# Fitting a Helical Minibinder to a Hemerythrin-Like Protein

A surface that mixes hydrocarbon with charge poses a chemical problem: a binder must cover the nonpolar groups without stranding the charged ones away from water. The site considered here, on a hemerythrin-like domain-containing protein from Bacillales, spreads such a mixture across helices and a short loop.

Target sequence: MEQNSHHCGAAMFGGRGPAKLCEPLARLQLEHGPLREQMNAFAREAAEIGQDGGITDWSGRLAELKRKVDAFVSELDPHSEREEGTLFPLMAKYIGRETGPIAVMEYEHDLAKANLKKFREAVEQLEGAVDAERAKDIASYAIQAHAVLTEHFMKEENVLFPMAENILNEEEKAELGRAVGLA

Starting binder sequence: SGADRHRIIKQWRDLLGEVAQAVIDHAGDPEAARAEARRLLERTLKDVLPGYRADDRGYIEKAIDAI

This is the structural model for those sequences.
Amino acid sequence: MEQNSHHCGAAMFGGRGPAKLCEPLARLQLEHGPLREQMNAFAREAAEIGQDGGITDWSGRLAELKRKVDAFVSELDPHSEREEGTLFPLMAKYIGRETGPIAVMEYEHDLAKANLKKFREAVEQLEGAVDAERAKDIASYAIQAHAVLTEHFMKEENVLFPMAENILNEEEKAELGRAVGLA
Amino acid sequence: SGADRHRIIKQWRDLLGEVAQAVIDHAGDPEAARAEARRLLERTLKDVLPGYRADDRGYIEKAIDAI
């Protein structure tokens, strides 16, 4: 029996993922995989910043970390913009926007993006050698963004996307399809 | 107010996180996941969301039913 055809949820997608979701929602959820791989990688590097007592200047390590964060943001932004520009407004017609799940999703997008921005700007403004204490402070922004997005993706996959599947009508699902690049 | 709105959003954020975890914890048993989600919602409405309106409850019950 194909798990996707019976809404049993596959272990690979957290239960009710693509097997239950219409094509545009399934696409948004599948995009989380590569995004998770990128953000888990930069979070592991961020956790190492400032930890090696033999390193006295962390500026090179922070520059390497920034290149990974920049690549992640370039993939995250189009994904989150489709949610903010299309999915969330469509859902908000049914479940509101000032409180409740949509308010949470938008708040978490803002919080993650603010932390990523603070990290990128702090590294960009570095002058001279960077000691371990300052490097840890800077890396903490990337660590915080990763923590926010990790829980955020879990909430989308297990609550938000299933909710969208049930409340959006076919015309609204087609509108989302156009936003995510489906005809 | 802005402070009230941030406080309410934080409470919804906590609730949504707990609901997502219940779905994960009860994978393969959607009725158990929904029952736990309803318990969490009732606790939150009673204890932490003063001034809850019927419209907001209905939307969240629809969300839980979609689990």
């Amino acid at each position: 029996m194909e798990q996707n055809s019976h809404h049993c949820g596959a272990a690979m997608f957290g239960g009710r993922g693509p097997a239950k979701l219409c094509e545009p929602l399934a696409r948004l959820q599948l995009e989380h995989g590569p995004l998770r791989e990128q953000m888990n990688a930069f979070a592991r590097e961020a956790a190492e910043i400032g930890q090696d007592g033999g390193i006295t200047d962390w500026s090179g390590r922070l520059a390497e970390l920034k290149r990974k964060v920049d690549a992640f943001v370039s993939e995250l932004d189009p994904h989150s913009e489709r949610e903010e520009g299309t999915l969330f407004p469509l859902m908000a017609k049914y479940i509101g926007r000032e409180t409740g799940p949509i308010a949470v999703m938008e708040y978490e997008h803002d919080l993650a993006k603010a932390n990523l921005k603070k990290f990128r700007e702090a590294v960009e403004q570095l002058e001279g050698a960077v000691d371990a204490e300052r490097a840890k402070d800077i890396a903490s922004y990337a660590i915080q963004a990763h923590a926010v997005l990790t829980e955020h993706f879990m909430k989308e996959e297990n609550v938000l996307f299933p909710m969208a599947e049930n409340i959006l009508n076919e015309e609204e699902k087609a509108e989302l399809g156009r936003a995510v690049g489906l005809a | 107010s802005g402070a009230d709105r941030h406080r309410i959003i934080k409470q919804w954020r906590d609730l949504l996180g707990e609901v997502a975890q219940a779905v994960i914890d009860h994978a393969g048993d959607p009725e158990a996941a929904r029952a736990e989600a309803r318990r969490l919602l009732e606790r939150t409405l009673k204890d932490v969301l003063p001034g809850y309106r019927a419209d907001d409850r209905g939307y969240i019950e629809k969300a839980i039913d979609a689990i």

Every structure and every effect on binding below is a computational prediction, not a measurement. Each design is made from, and compared with, the best so far, called the baseline. Substitutions are always in the 67-residue binder; residues numbered above 67 belong to the target, and lower-numbered target residues are identified as such.

## 1. Y59I and A66D

On binder helix 3, Y59 rests against target Y94 and I95 and hydrogen-bonds to the Y94 backbone, while A66 makes a backbone hydrogen bond to target K20. With both replaced, predicted binding holds steady. I59 keeps the packing without the hydrogen bond, and D66 bonds to N166 instead, so losses and gains may balance. The baseline stays.

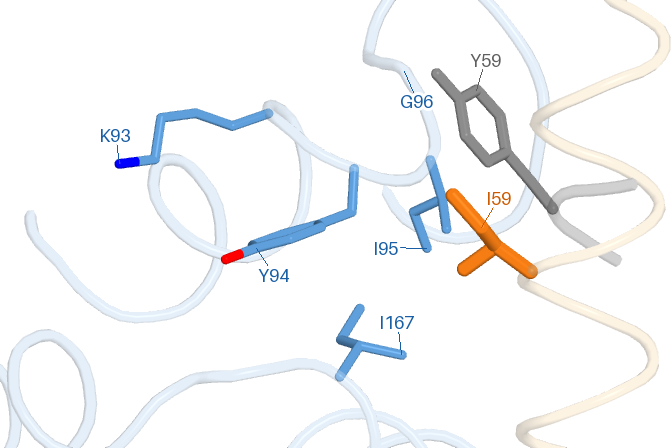
Y59I near target Y94 and I95, with the old side chain gray, the new one orange and target residues blue. Only one of the repeated predictions is pictured each time, with dashes for its possible hydrogen bonds; the text counts only contacts that most of the models share.

## 2. I9W, W12A and R13W

On binder helix 1, I9 touches Y107, W12 covers G100, and R13 lies across V104 and Y107 while forming a salt bridge with E108. These substitutions are likely a large setback and are dropped. No reliable complex is predicted, perhaps because so much bulk is redistributed along one contact face.

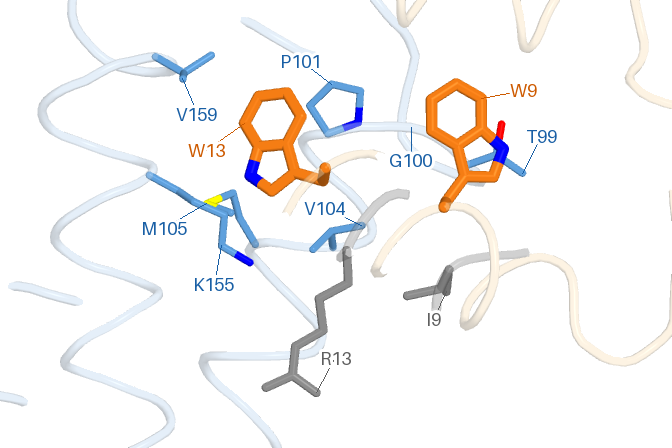
R13W and I9W with target T99, G100, P101 and V104.

## 3. I9K and R13M

I9 and R13 share Y107, and R13 supplies the charge that pairs with E108. In the model, replacing them is a loss for binding, and the baseline stays. K9 still meets Y107, and M13 keeps V104 and Y107 but gives up E108. The cost may come from losing the salt bridge without compensation, or from putting a charge at position 9.

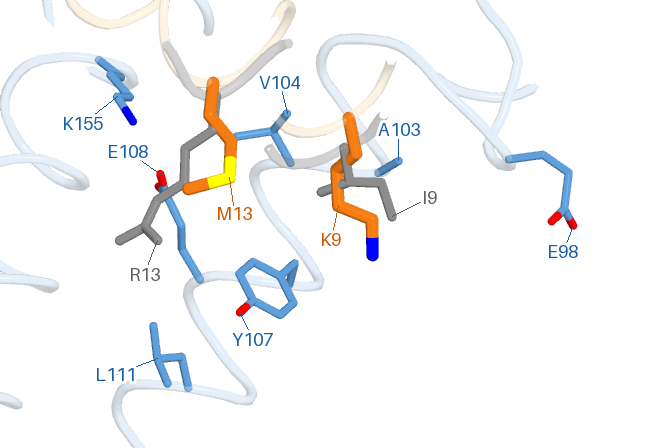
R13M and I9K with target V104, Y107 and E108.

## 4. R5Y and A66I

R5 forms a salt bridge with E98, and A66 has its backbone bond to target K20. After substitution, modelled binding is about level. Y5 turns to Y107, and I66 nestles against M163, N166 and I167. These additions may offset the lost salt bridge and the packing that I8 and Y59 give up. Neither substitution is kept.

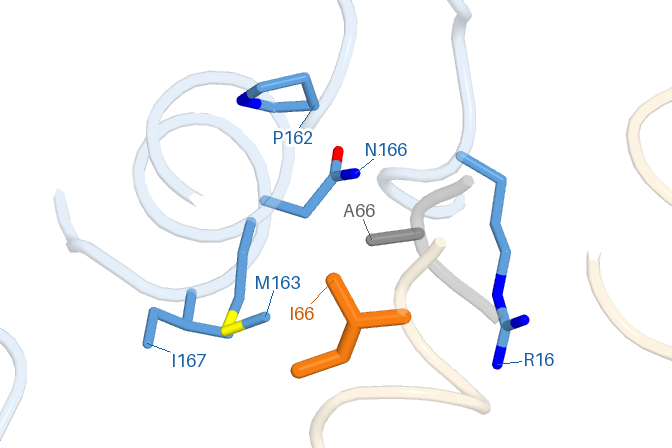
A66I with target M163, N166 and I167.

## 5. K10L and K62S

Neither lysine has a consistent partner on the target. Replacing them is likely an improvement. L10 settles against Y107 and I9 reaches V104, although R13 loses Y107 and its E108 salt bridge. S62 makes no stable contact. Leucine against an aromatic ring is a plausible source of the gain, but its effect is not isolated. This design becomes the baseline.

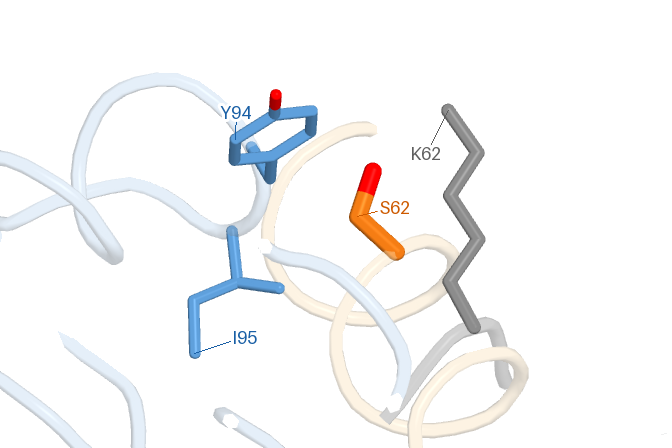
K62S near target Y94 and I95, with the old binder laid onto the new pose.

## 6. G17Y and Y52N

G17 only grazes M154 and K155, and Y52 brushes T99. By computation, this pair is a large loss for binding and is discarded. No dependable pose remains to explain it. Tyrosine may not fit where glycine approaches the target, or Y52 may support the binder's own fold.

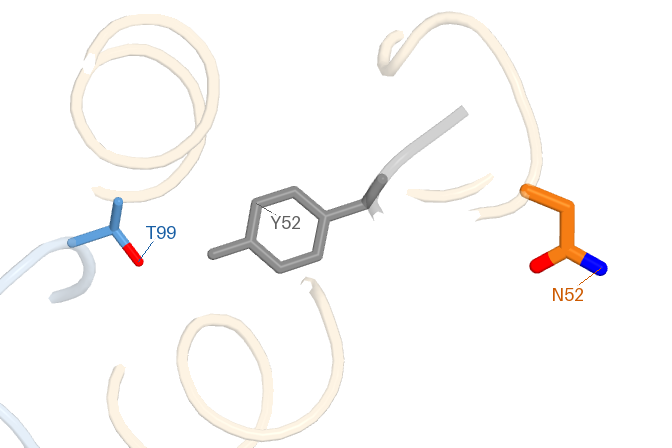
Y52N near target T99, with the variant laid onto the earlier pose.

## 7. I8F and D56L

I8 leans on T99 in the target loop, while D56 has no regular contact. With these substitutions, predicted binding rises, and both carry forward. The binder shifts: F8 stays on T99, R5 trades E98 for T99, W12 gains V104, L16 gains V159, and I9 leaves Y107. L56 stays off the interface, so the benefit may come from reseating the binder as a whole.

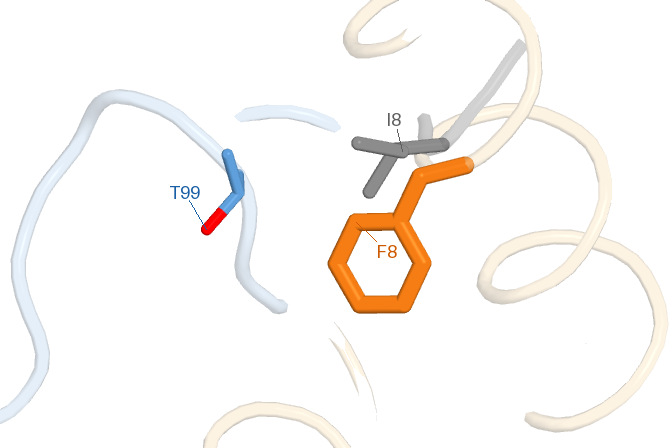
I8F beside target T99.

## 8. F8L, Y59F and A63T

F8 touches T99 and A63 touches M163. Y59 now lies along the loop, hydrogen-bonding to T99 and the G100 backbone. The three substitutions are likely a setback, and the baseline stays. L8 retains T99, but F59, lacking a hydroxyl, loses both bonds and rests on P101 and M163. T63 only skims V159 and M163. The missing hydrogen bonds are a reasonable suspect, though W12 and L16 also lose packing.

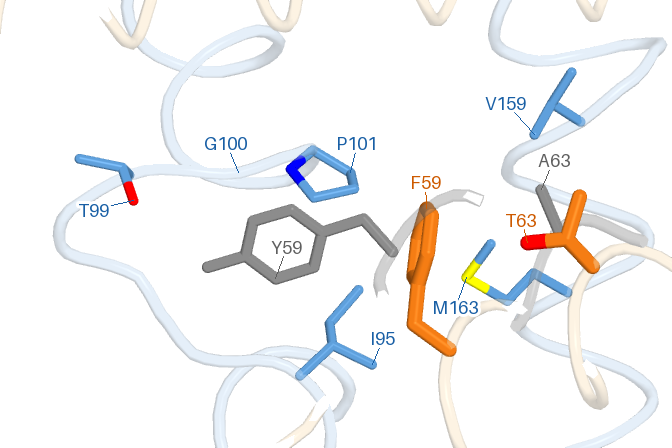
Y59F and A63T with target T99, G100, P101 and M163.

## 9. L10V, Q21M and A66Y

L10 contacts Y107, and Q21 just reaches M154. A66 sits against P162, M163 and N166, with a backbone bond to target R16. The model reads this set as a loss for binding, so it is dropped. The shorter V10 leaves Y107, while Y66 gains E165 but loses M163 and the backbone bond. These losses may outweigh the closer fit of M21 against M154.

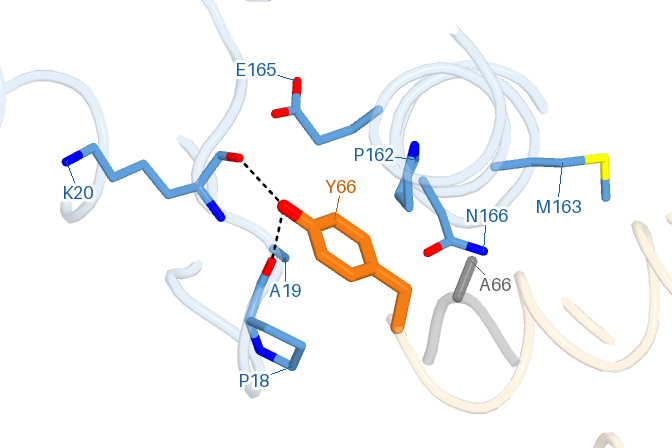
A66Y with target P162, M163, E165 and N166.

## 10. L10I and I24V

L10 lies on Y107, and I24 spans M154 and N158. With both changed, computed binding holds steady. I10 keeps Y107, whereas V24 retains only a glancing contact with N158. R13 recovers Y107 and its E108 salt bridge, possibly compensating. The baseline is unchanged.

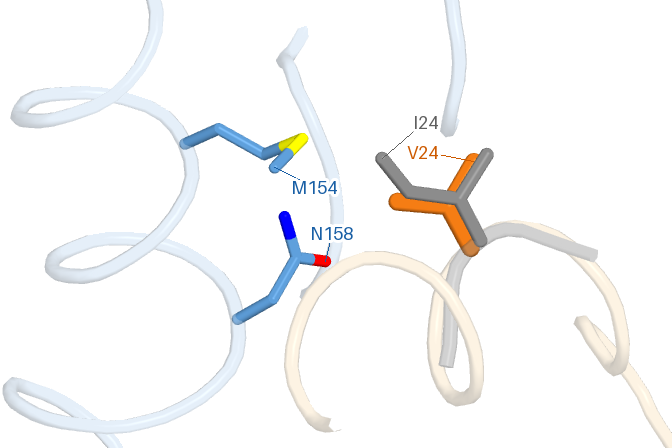
I24V with target M154 and N158.

## 11. H6L, W12V and S62I

H6 touches Y107, and S62 grazes M163. W12 covers G100, P101 and V104 and hydrogen-bonds to the G100 backbone. This combination is likely an improvement and becomes the baseline. V12 keeps G100 and V104, I62 meets M163, and L6 scarcely reaches Y107. L16 moves from V159 to P101 as V19 takes up V159. A compact residue over the loop and added hydrocarbon against methionine may together repay the lost hydrogen bond.

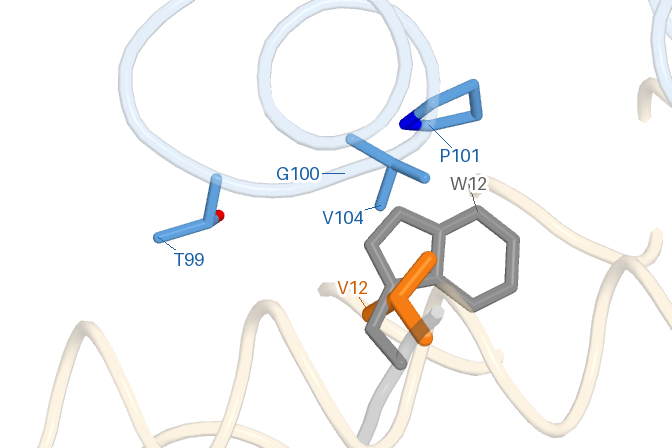
W12V with target G100, P101 and V104.

## 12. R13L and V23R

R13 now contacts only V104, and V23 rests on N158. As modelled, this pair makes little difference to binding and is not kept. L13 adds Y107, E108 and K155, while R23 reaches P162 and bonds to the N158 backbone. However, A20 loses K155 and A66 loses N166, which may cancel the gains.

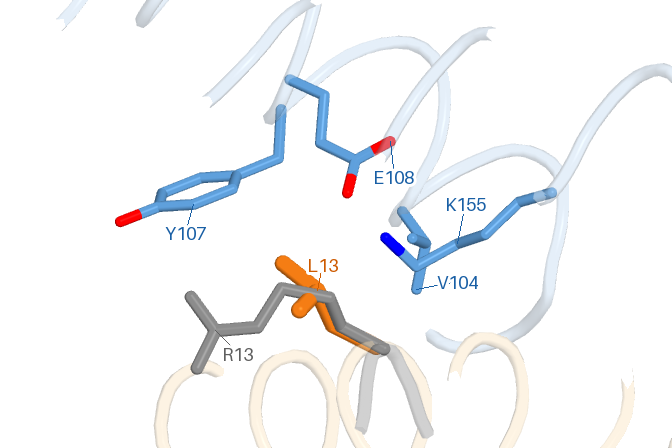
R13L with target V104, Y107, E108 and K155.

## 13. V12L and A66W

V12 fits against G100 and V104, and A66 against P162, M163 and N166. Enlarging both is likely a severe setback, and the baseline stays. No trustworthy pose emerges. Tryptophan may crowd the target helix, or leucine's shape may suit the loop poorly; size at position 12 is an incomplete explanation, since tryptophan fits there in earlier baselines.

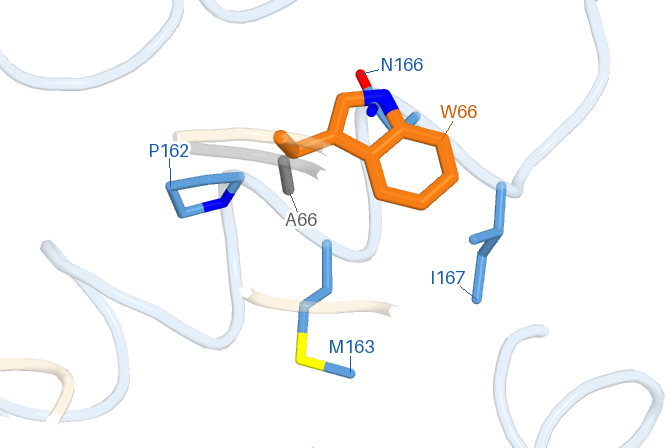
A66W near target P162, M163 and N166, with the variant laid onto the earlier pose.

## 14. V12Y and G17S

V12 contacts G100 and V104, while G17 lies just within reach of M154 and K155. With these substitutions, predicted binding drops, and neither is retained. Y12 adds P101, and S17 hydrogen-bonds to E151 and K155, but L16 loses P101 and V19 loses V159. The larger side chains may prop the helix away, trading nonpolar packing for bonds that water could supply.

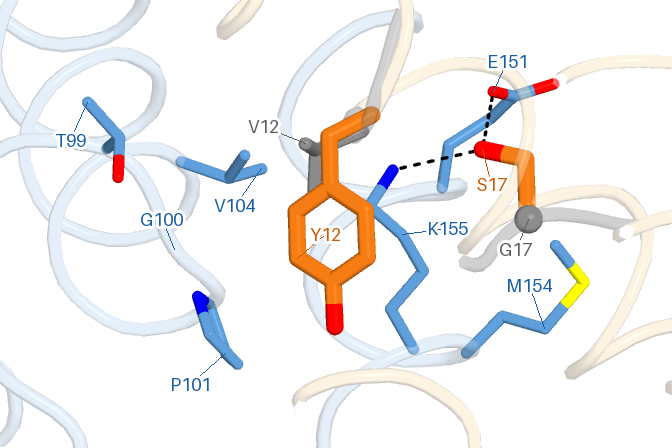
V12Y and G17S with target P101, V104, E151 and K155.

## 15. L16P, I24L and Y52S

L16 sits among P101, V104 and K155, I24 touches M154 and N158, and Y52 skims T99. The prediction is a large loss for binding, so the baseline stands. No credible complex forms in the model. Proline, which lacks a backbone amide hydrogen, probably disrupts helix 1, although the other design that replaces Y52 also fares very poorly.

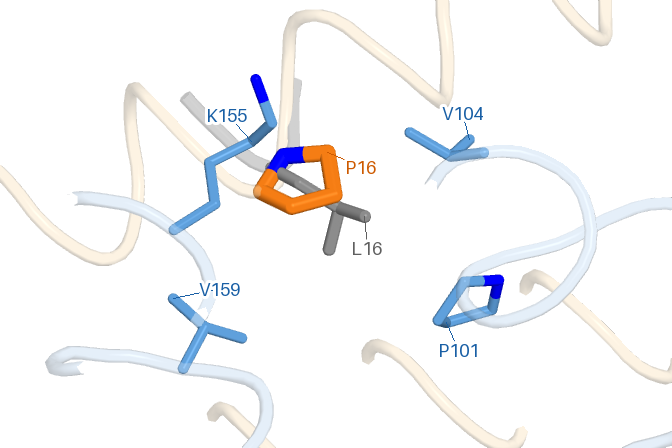
L16P near target P101, V104 and K155, with the variant laid onto the earlier pose.

## 16. L6S, V12I and R13L

L6 brushes Y107, V12 covers G100 and V104, and R13 touches V104. With all three replaced, modelled binding holds level. S6 leaves the interface, I12 preserves valine's contacts, and L13 again spreads to Y107, E108 and K155 as A20 loses K155. Isoleucine may be tolerated because it shares valine's branching at the beta carbon. The baseline stays.

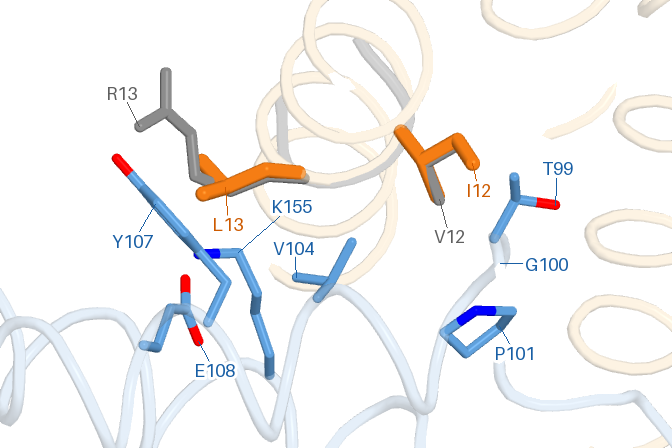
R13L and V12I with target G100, V104, Y107 and E108.

## 17. G28D and D65M

G28, in a binder loop, has no lasting target contact, and D65 makes a backbone hydrogen bond to N166. This pair is likely a wash and is not kept. D28 remains off the interface, and M65 preserves the bond, though A66 loses N166. Presumably a bond made through the backbone depends little on the side chain.

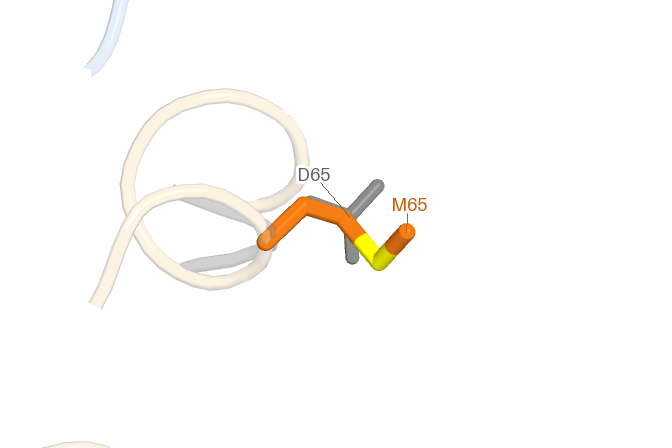
D65M, with no target residue close enough to be drawn.

## What the target asks of a binder

The best overall is design 11, predicted to bind far better than the start. It carries H6L, I8F, K10L, W12V, D56L and K62I, the last by way of serine.

Final binder sequence: SGADRLRFILQVRDLLGEVAQAVIDHAGDPEAARAEARRLLERTLKDVLPGYRADLRGYIEIAIDAI

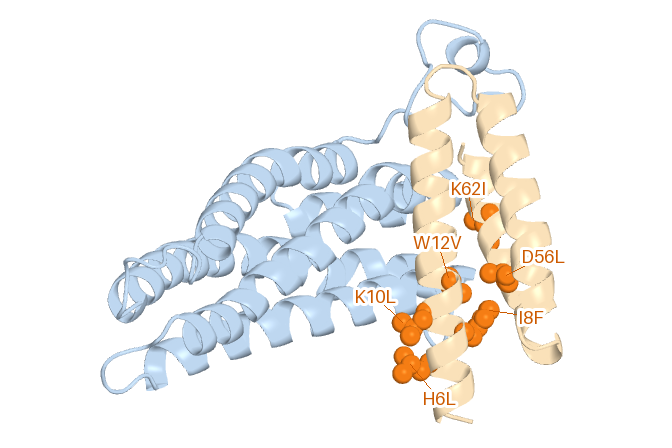
The final complex, with the target pale blue, the binder pale orange and side chains that differ from the start as orange spheres.

The predictions favor a largely nonpolar face on binder helix 1. F8 and I9 cover T99, leucine or isoleucine at position 10 reaches Y107, and valine or isoleucine at position 12 fits over G100 and V104. L16, V19, A20, V23 and I24 extend this face across P101, M154, K155, N158 and V159. On helix 3, the favored arrangement has Y59 hydrogen-bonding to the target loop, with I62 and the small A63 and A66 against M163. R5 pairs with E98, but salt bridges appear negotiable, since designs can improve while losing one.

The predictions disfavor designs with proline within helix 1, large aromatics at position 66, a side chain at position 17, or replacement of Y52. Because every substitution is tested alongside others, these preferences remain inferences. Together they favor side chains that fit without displacing their neighbors' packing over those that merely touch more of the target.